An aspartate in an acidic loop marks this site on the molybdopterin synthase sulfur carrier subunit from Pezizomycotina. The starting nanobody laid its CDR3 along that loop, while CDR1, CDR2 and framework residues met neighbouring loops. All structures and outcomes here were computed, not measured.

Target sequence: MSTFQIHYFASASTYTGRNTESLPAPLPLSSLFDTLEAKYPGIKEKVLSSCSISLGDEYVDLVSDGEKSGNEGLLIQGGDEVAIIPPVSSG

Starting nanobody: EVQLVESGGGVVQPGGSLRLSCAASGFAISSQAMYWYRQAAGIERELIAAIDRDGGLWYVDSVKGRFTISRDNSENTMYLQMNSLRAEDTGLYYCARTVRRPGPRPGGVRYYDSWGQGTLVTVSS

Predicted structure:
């Protein structure tokens, strides 16, 4: 089973107690949040709801602005790098 | 130009099997992740299986152990072997790939599904 690397920044790092970890790949982005919630209860509401996600060096736009885009059909693959990037001010 | 053509759907009894095919043209199926979706009447489209560019596999829980995704790179064709079919598996089945577009923020991307016309699977007794 291959893995991908996930990196936690700012409040995501504080909430998880980690800067980084490996997770099993492949994984749809839509399943990532549930996977993280199972491992870190409360993370979806406290951190993930307001964060940016990058895959490699590209931000993945998760916010729907009238289109059904975002994490639909996006597969995180073996060897990928994912970053959880909360906003500077959670406001 | 990119095309995805699904085939292999039909009417089958509960417990039966079908093998769906997805013939691709305009790109190599080995170059990216590929997906199977299904859509039952009155329900949103559901991702059920995926295969990554290195052959790693993912399945939604409702089909694990019953469905197998595979691909034949020499035929540029992806397959979904469906065993132990149930009435709840009835629906239109699509193969898909994602298309990457610039997102609204600098350095951002947005992903869209690109899929074929679908092939109908009916599980009835």

Numbering is sequential along each chain, making that aspartate target Asp61. Each mutant was built on, and compared with, the incumbent, the best design so far. Mutations were carried forward only where stated.

## Mutant 1: R105K

R105K replaced a CDR3 arginine that hydrogen-bonded to target Ser52 and rested against Tyr59. The model suggested that affinity stayed where it was. Lysine only grazed target Asp61, so the arginine's particular contacts seemed dispensable.

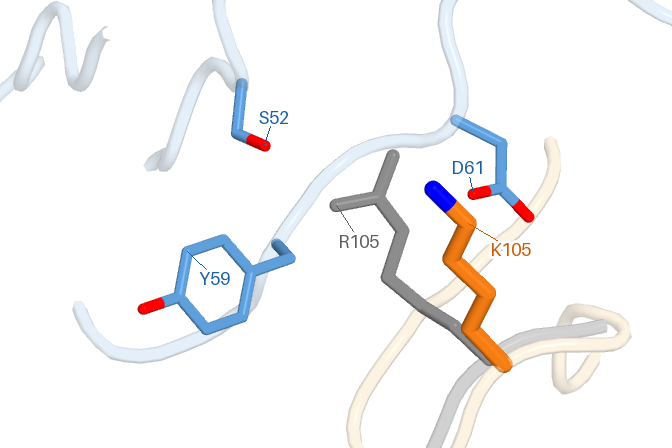
R105K, with the old side chain gray, the new one orange, and target Ser52, Tyr59 and Asp61 blue. Throughout, dashed lines are the polar contacts of just the one model drawn; the text counts only contacts that most of the models share.

## Mutant 2: D52H and P104R

D52H changed a CDR2 aspartate lying against target Gln77, and P104R a CDR3 proline against target Asp61. The modelled variant was seemingly a far weaker binder. It could not be placed reliably, and either larger side chain might have been responsible.

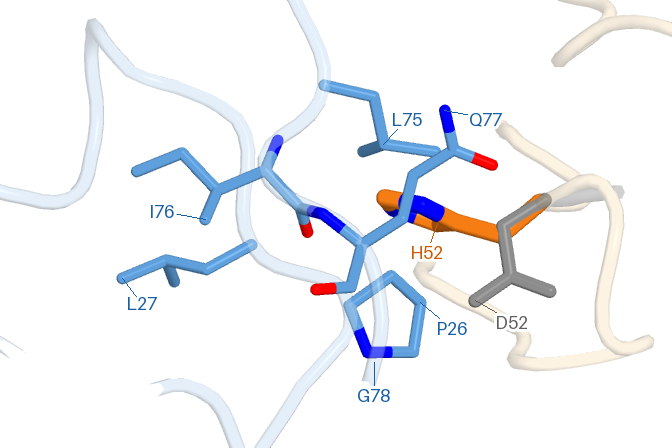
D52H, overlaid on the incumbent's pose, near target Pro26, Gln77 and Gly78.

## Mutant 3: Y111W

Y111W enlarged a CDR3 ring that touched target Val60 and Leu74. Predicted binding stayed level. Tryptophan kept the same partners, suggesting that either aromatic could cover this hydrophobic patch.

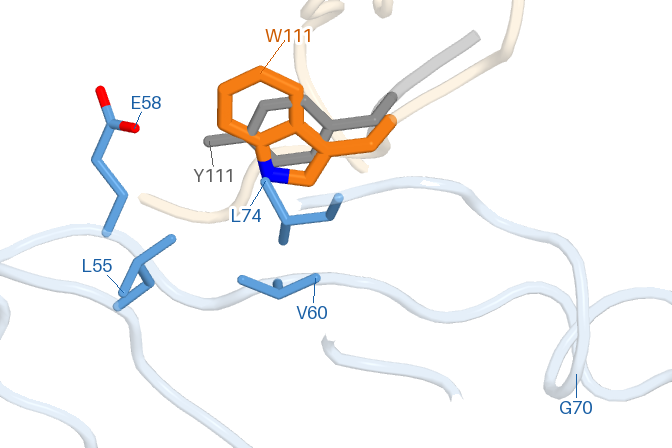
Y111W beside target Val60 and Leu74.

## Mutant 4: D52H

D52H now acted alone on the CDR2 aspartate beside target Gln77. What it produced was much weaker computed binding, with no dependable pose. Histidine was therefore enough for a large loss, perhaps through its bulk or the missing negative charge.

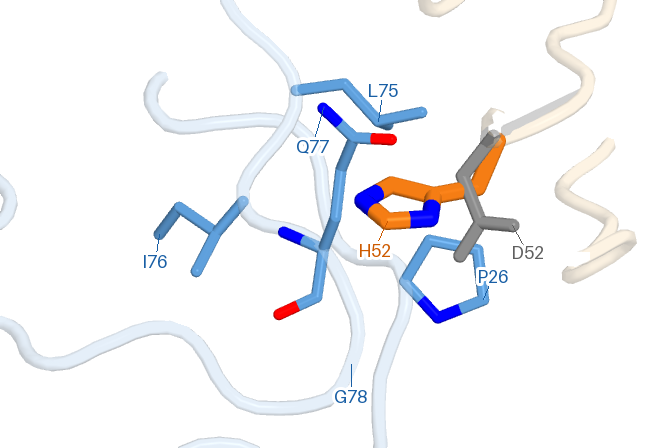
D52H, overlaid on the incumbent's pose, near target Leu75, Gln77 and Gly78.

## Mutant 5: R53Y

R53Y replaced a CDR2 arginine that leaned on target Gln77 and hydrogen-bonded to it through its own backbone. With tyrosine in place, predicted binding was weaker than the incumbent's. The pose was uncertain, but a flexible cation may suit nearby target Asp80 better than a neutral ring.

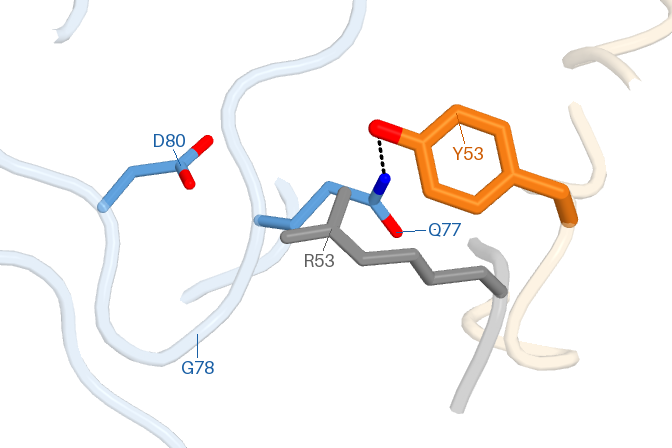
R53Y beside target Gln77, Gly78 and Asp80.

## Mutant 6: W58F

W58F trimmed the CDR2 tryptophan resting on target Pro28. The model suggested unchanged affinity. Phenylalanine kept the contact, so a smaller aromatic face apparently sufficed against the proline ring.

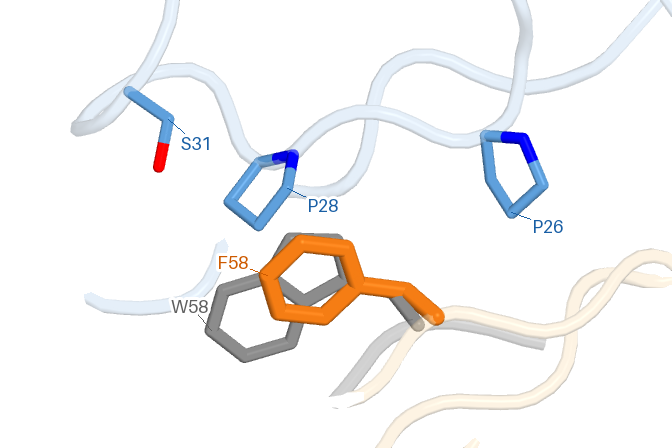
W58F beside target Pro26, Pro28 and Ser31.

## Mutant 7: R100N

R100N replaced the CDR3 arginine that formed a salt bridge with target Glu58. Modelled with the target, this variant seemed a weaker binder. Its placement was unresolved, though short, neutral asparagine could not preserve the charge pair, a likely cause.

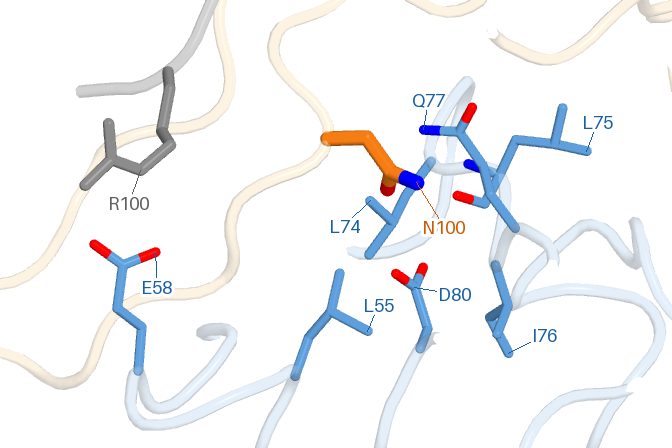
R100N, overlaid on the incumbent's pose, near target Glu58 and Asp80.

## Mutant 8: R110K

R110K changed a CDR3 arginine that lay against target Asp61 and formed salt bridges with Asp61, Asp65 and Glu67. Computed binding held level. Lysine merely brushed target Asp61 and Val63, suggesting that positive charge near this acidic loop mattered more than exact pairings.

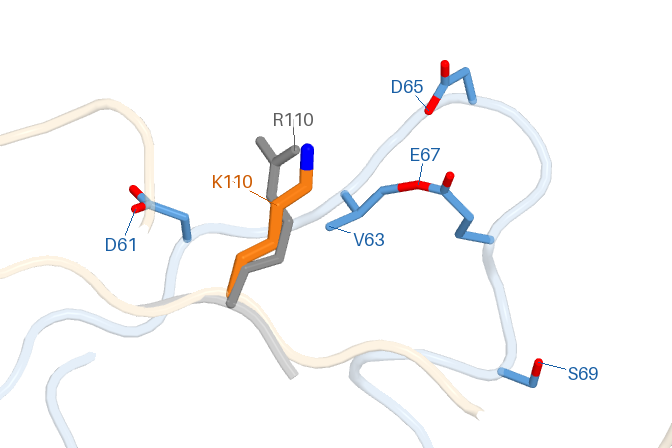
R110K beside target Asp61, Val63, Asp65 and Glu67.

## Mutant 9: G56V

G56V added a side chain to a CDR2 glycine that scarcely reached target Pro26. The result was weaker predicted binding. No reliable contacts emerged to explain it, although branched valine may have strained a turn suited to glycine.

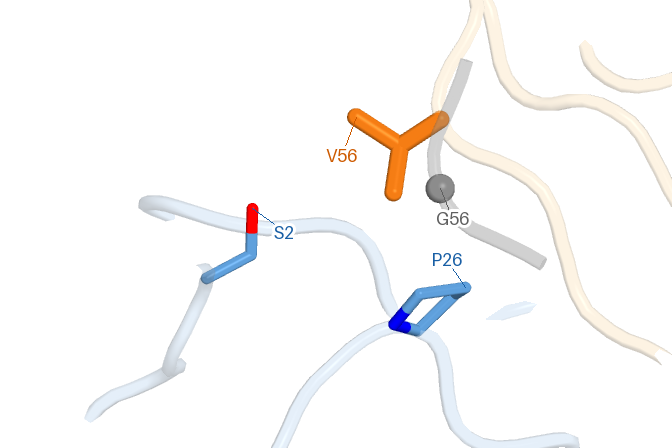
G56V beside target Ser2 and Pro26.

## Mutant 10: W58Y and R110S

W58Y altered the CDR2 ring on target Pro28, while R110S removed the CDR3 arginine facing the acidic loop. With both in place, modelled binding was weaker than the incumbent's, and the pose uncertain. Lost charge was a plausible cause, but neither mutation was tested alone.

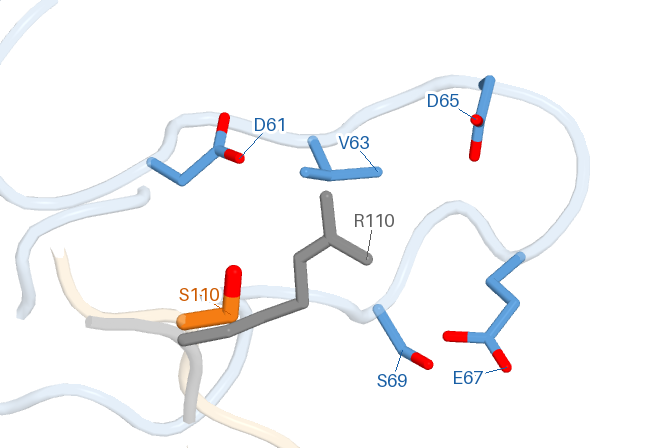
R110S beside target Asp61, Asp65 and Glu67.

## Mutant 11: V109I

V109I extended a CDR3 valine that touched target Glu58 and Val60 and paired its backbone with those of Tyr59 and Asp61. The model left affinity about where it was. Isoleucine lost the Val60 contact, while binder Tyr111 gained a hydrogen bond to target Glu58. The backbone pairing survived and may have mattered more.

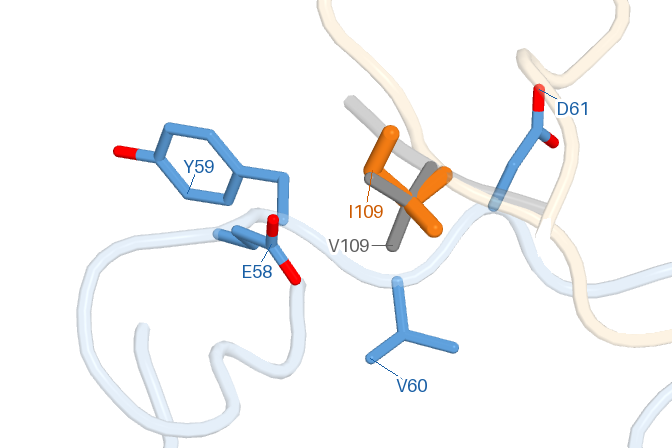
V109I beside target Glu58, Tyr59, Val60 and Asp61.

## Mutant 12: A33K and Y112K

A33K replaced a CDR1 alanine against target Leu75, and Y112K a CDR3 tyrosine that touched and hydrogen-bonded to target Glu67. The modelled variant appeared a much weaker binder and had no trustworthy placement. A long, charged side chain may have crowded Leu75, though the lost tyrosine could also have contributed.

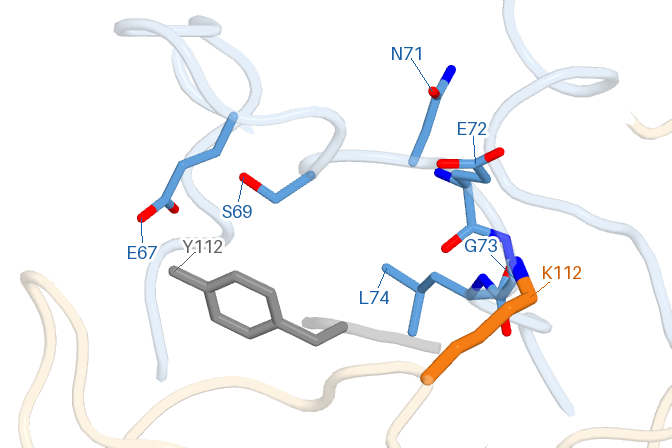
Y112K, overlaid on the incumbent's pose, near target Glu67 and Glu72.

## Mutant 13: P104Y

P104Y exchanged the CDR3 proline on target Asp61 for an aromatic residue. Predicted binding dropped. The new contacts could not be established, but proline restricts the backbone and may have helped shape the loop.

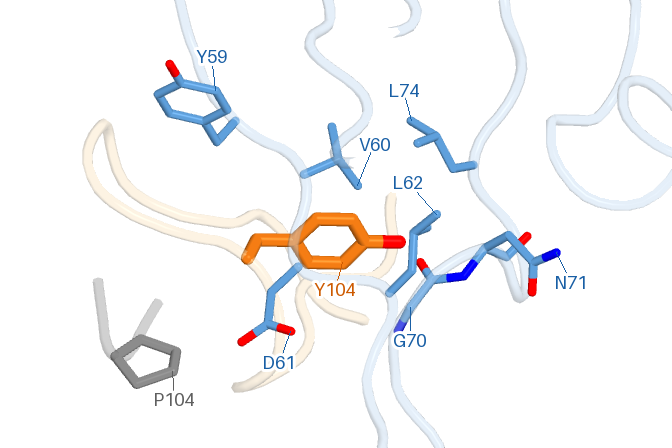
P104Y, overlaid on the incumbent's pose, near target Tyr59 and Asp61.

## Mutant 14: I51Y and Y112H

I51Y changed a CDR2 isoleucine that skimmed target Leu75, and Y112H the CDR3 tyrosine on target Glu67. Together they produced weaker computed binding. Without a settled pose, the contacts offered no explanation and singled out neither mutation.

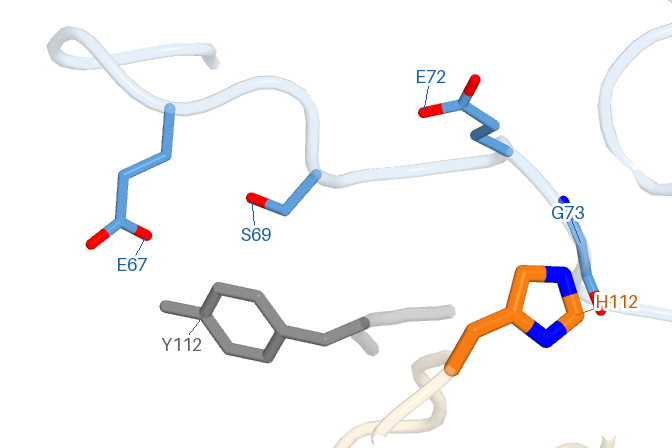
Y112H, overlaid on the incumbent's pose, near target Glu67 and Ser69.

## Mutant 15: D54N

D54N neutralised a CDR2 aspartate that had no consistent target contact. With it in place, predicted binding was stronger than the incumbent's. Asn54 hydrogen-bonded to the backbone of target Gly78, plausibly because an amide can donate a hydrogen bond where a carboxylate cannot. This mutant became the incumbent.

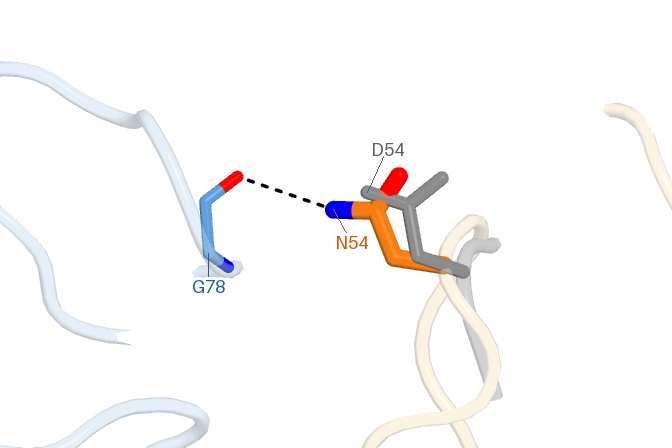
D54N beside target Gly78.

## Mutant 16: R53Y and N54Y

R53Y replaced the CDR2 arginine, which now paired with target Asp80 as well as engaging Gln77, and N54Y replaced the asparagine bonded to target Gly78. The model suggested far lower affinity and gave no clear pose. Adjacent bulky rings probably suited this polar stretch poorly, consistent with the earlier result for R53Y.

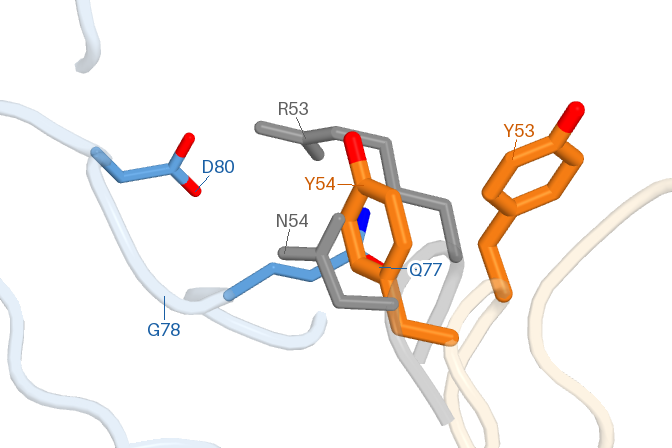
R53Y and N54Y beside target Gln77, Gly78 and Asp80.

## Mutant 17: Y35N and G107W

Y35N shortened a CDR1 tyrosine that lay against target Gly73 and Leu75 and hydrogen-bonded to their backbones. G107W replaced a CDR3 glycine whose backbone bonded to that of target Tyr59. The modelled variant was seemingly a far stronger binder, and both mutations joined D54N in the incumbent.

Asn35 kept the bond to target Gly73, while Trp107 traded the backbone bond for packing against target Tyr59. Binder Arg105 and Arg110 gained hydrogen bonds to target Asp61, with Arg105 also settling against it, although binder Val109 and Tyr111 lost touch with target Val60. Aromatic packing and a resettled CDR3 may explain the gain, but neither mutation could be credited alone.

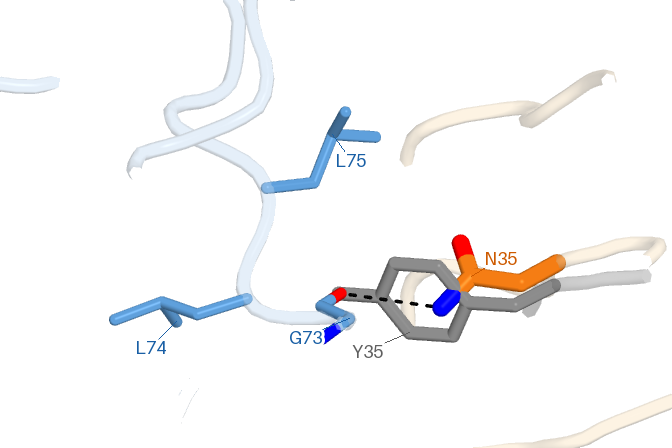
Y35N beside target Gly73, Leu74 and Leu75.

## Mutant 18: R53K and V109L

R53K changed the CDR2 arginine engaging target Gln77 and Asp80, and V109L the CDR3 valine on target Glu58. What they produced was weaker predicted binding. Leu109 kept valine's contacts, whereas Lys53 lost the Asp80 salt bridge and the side-chain hydrogen bond to Gln77. That hinted at a need for arginine's broad guanidinium group, but contacts also shifted elsewhere in CDR3, so leucine may have contributed.

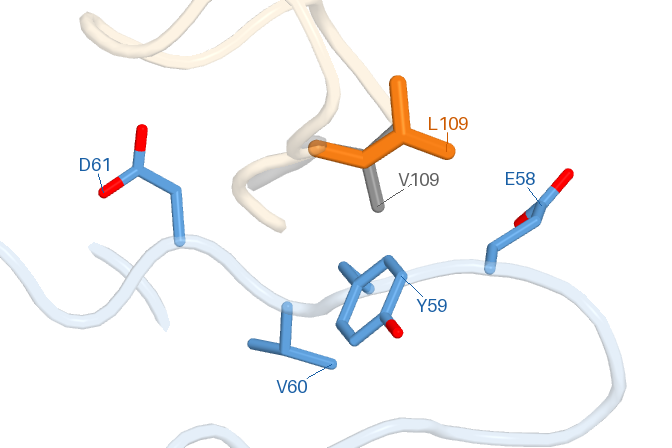
V109L beside target Glu58, Tyr59, Val60 and Asp61.

## Mutant 19: R110G

R110G removed a CDR3 side chain from the acidic loop, where Arg110 touched target Asp61, hydrogen-bonded to the Asp61 and Val63 backbones, and paired with Asp65. With glycine in place, computed binding was far weaker than the incumbent's, and the pose was unresolved. Unlike lysine, glycine offered neither charge nor reach, and it may also have loosened CDR3.

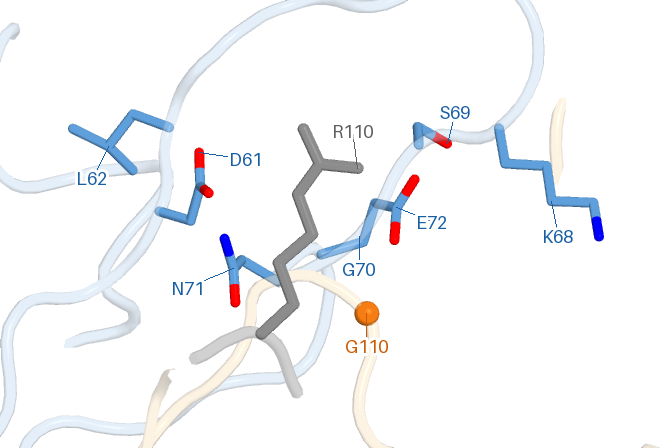
R110G, overlaid on the incumbent's pose, near target Asp61, Leu62 and Ser69.

## What the predictions favor

The best design overall was mutant 17, carrying Y35N, D54N and G107W. Its predicted binding was far stronger than the starting nanobody's, with moderate confidence in the interface.

Final sequence: EVQLVESGGGVVQPGGSLRLSCAASGFAISSQAMNWYRQAAGIERELIAAIDRNGGLWYVDSVKGRFTISRDNSENTMYLQMNSLRAEDTGLYYCARTVRRPGPRPWGVRYYDSWGQGTLVTVSS

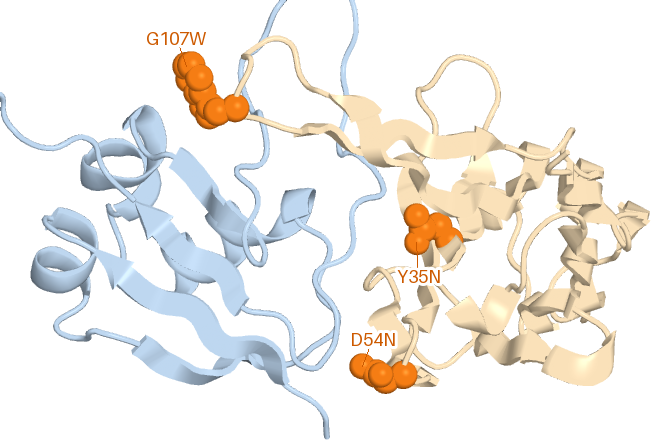
The final complex, with the target pale blue, the binder pale orange, and the Y35N, D54N and G107W side chains as orange spheres.

Along the target's acidic loop, the predictions favor a positively charged CDR3, with Arg100 facing target Glu58 and a long cation at position 110 near target Asp61 and Asp65. They also favor Pro104, and valine or isoleucine at 109, where the backbones pair. Aromatics suit binder position 58 against target Pro28 and position 111 against target Leu74. Trp107, on target Tyr59, is supported in combination with binder Asn35.

In CDR2, the preferred set is Asp52, Arg53 and Asn54, offering polar partners to target Gln77, Gly78 and Asp80. The predictions argue against rings at those binder positions, valine in place of Gly56, and loss of positive charge at 100 or 110. More tentatively, they favor keeping binder position 33 small beside target Leu75.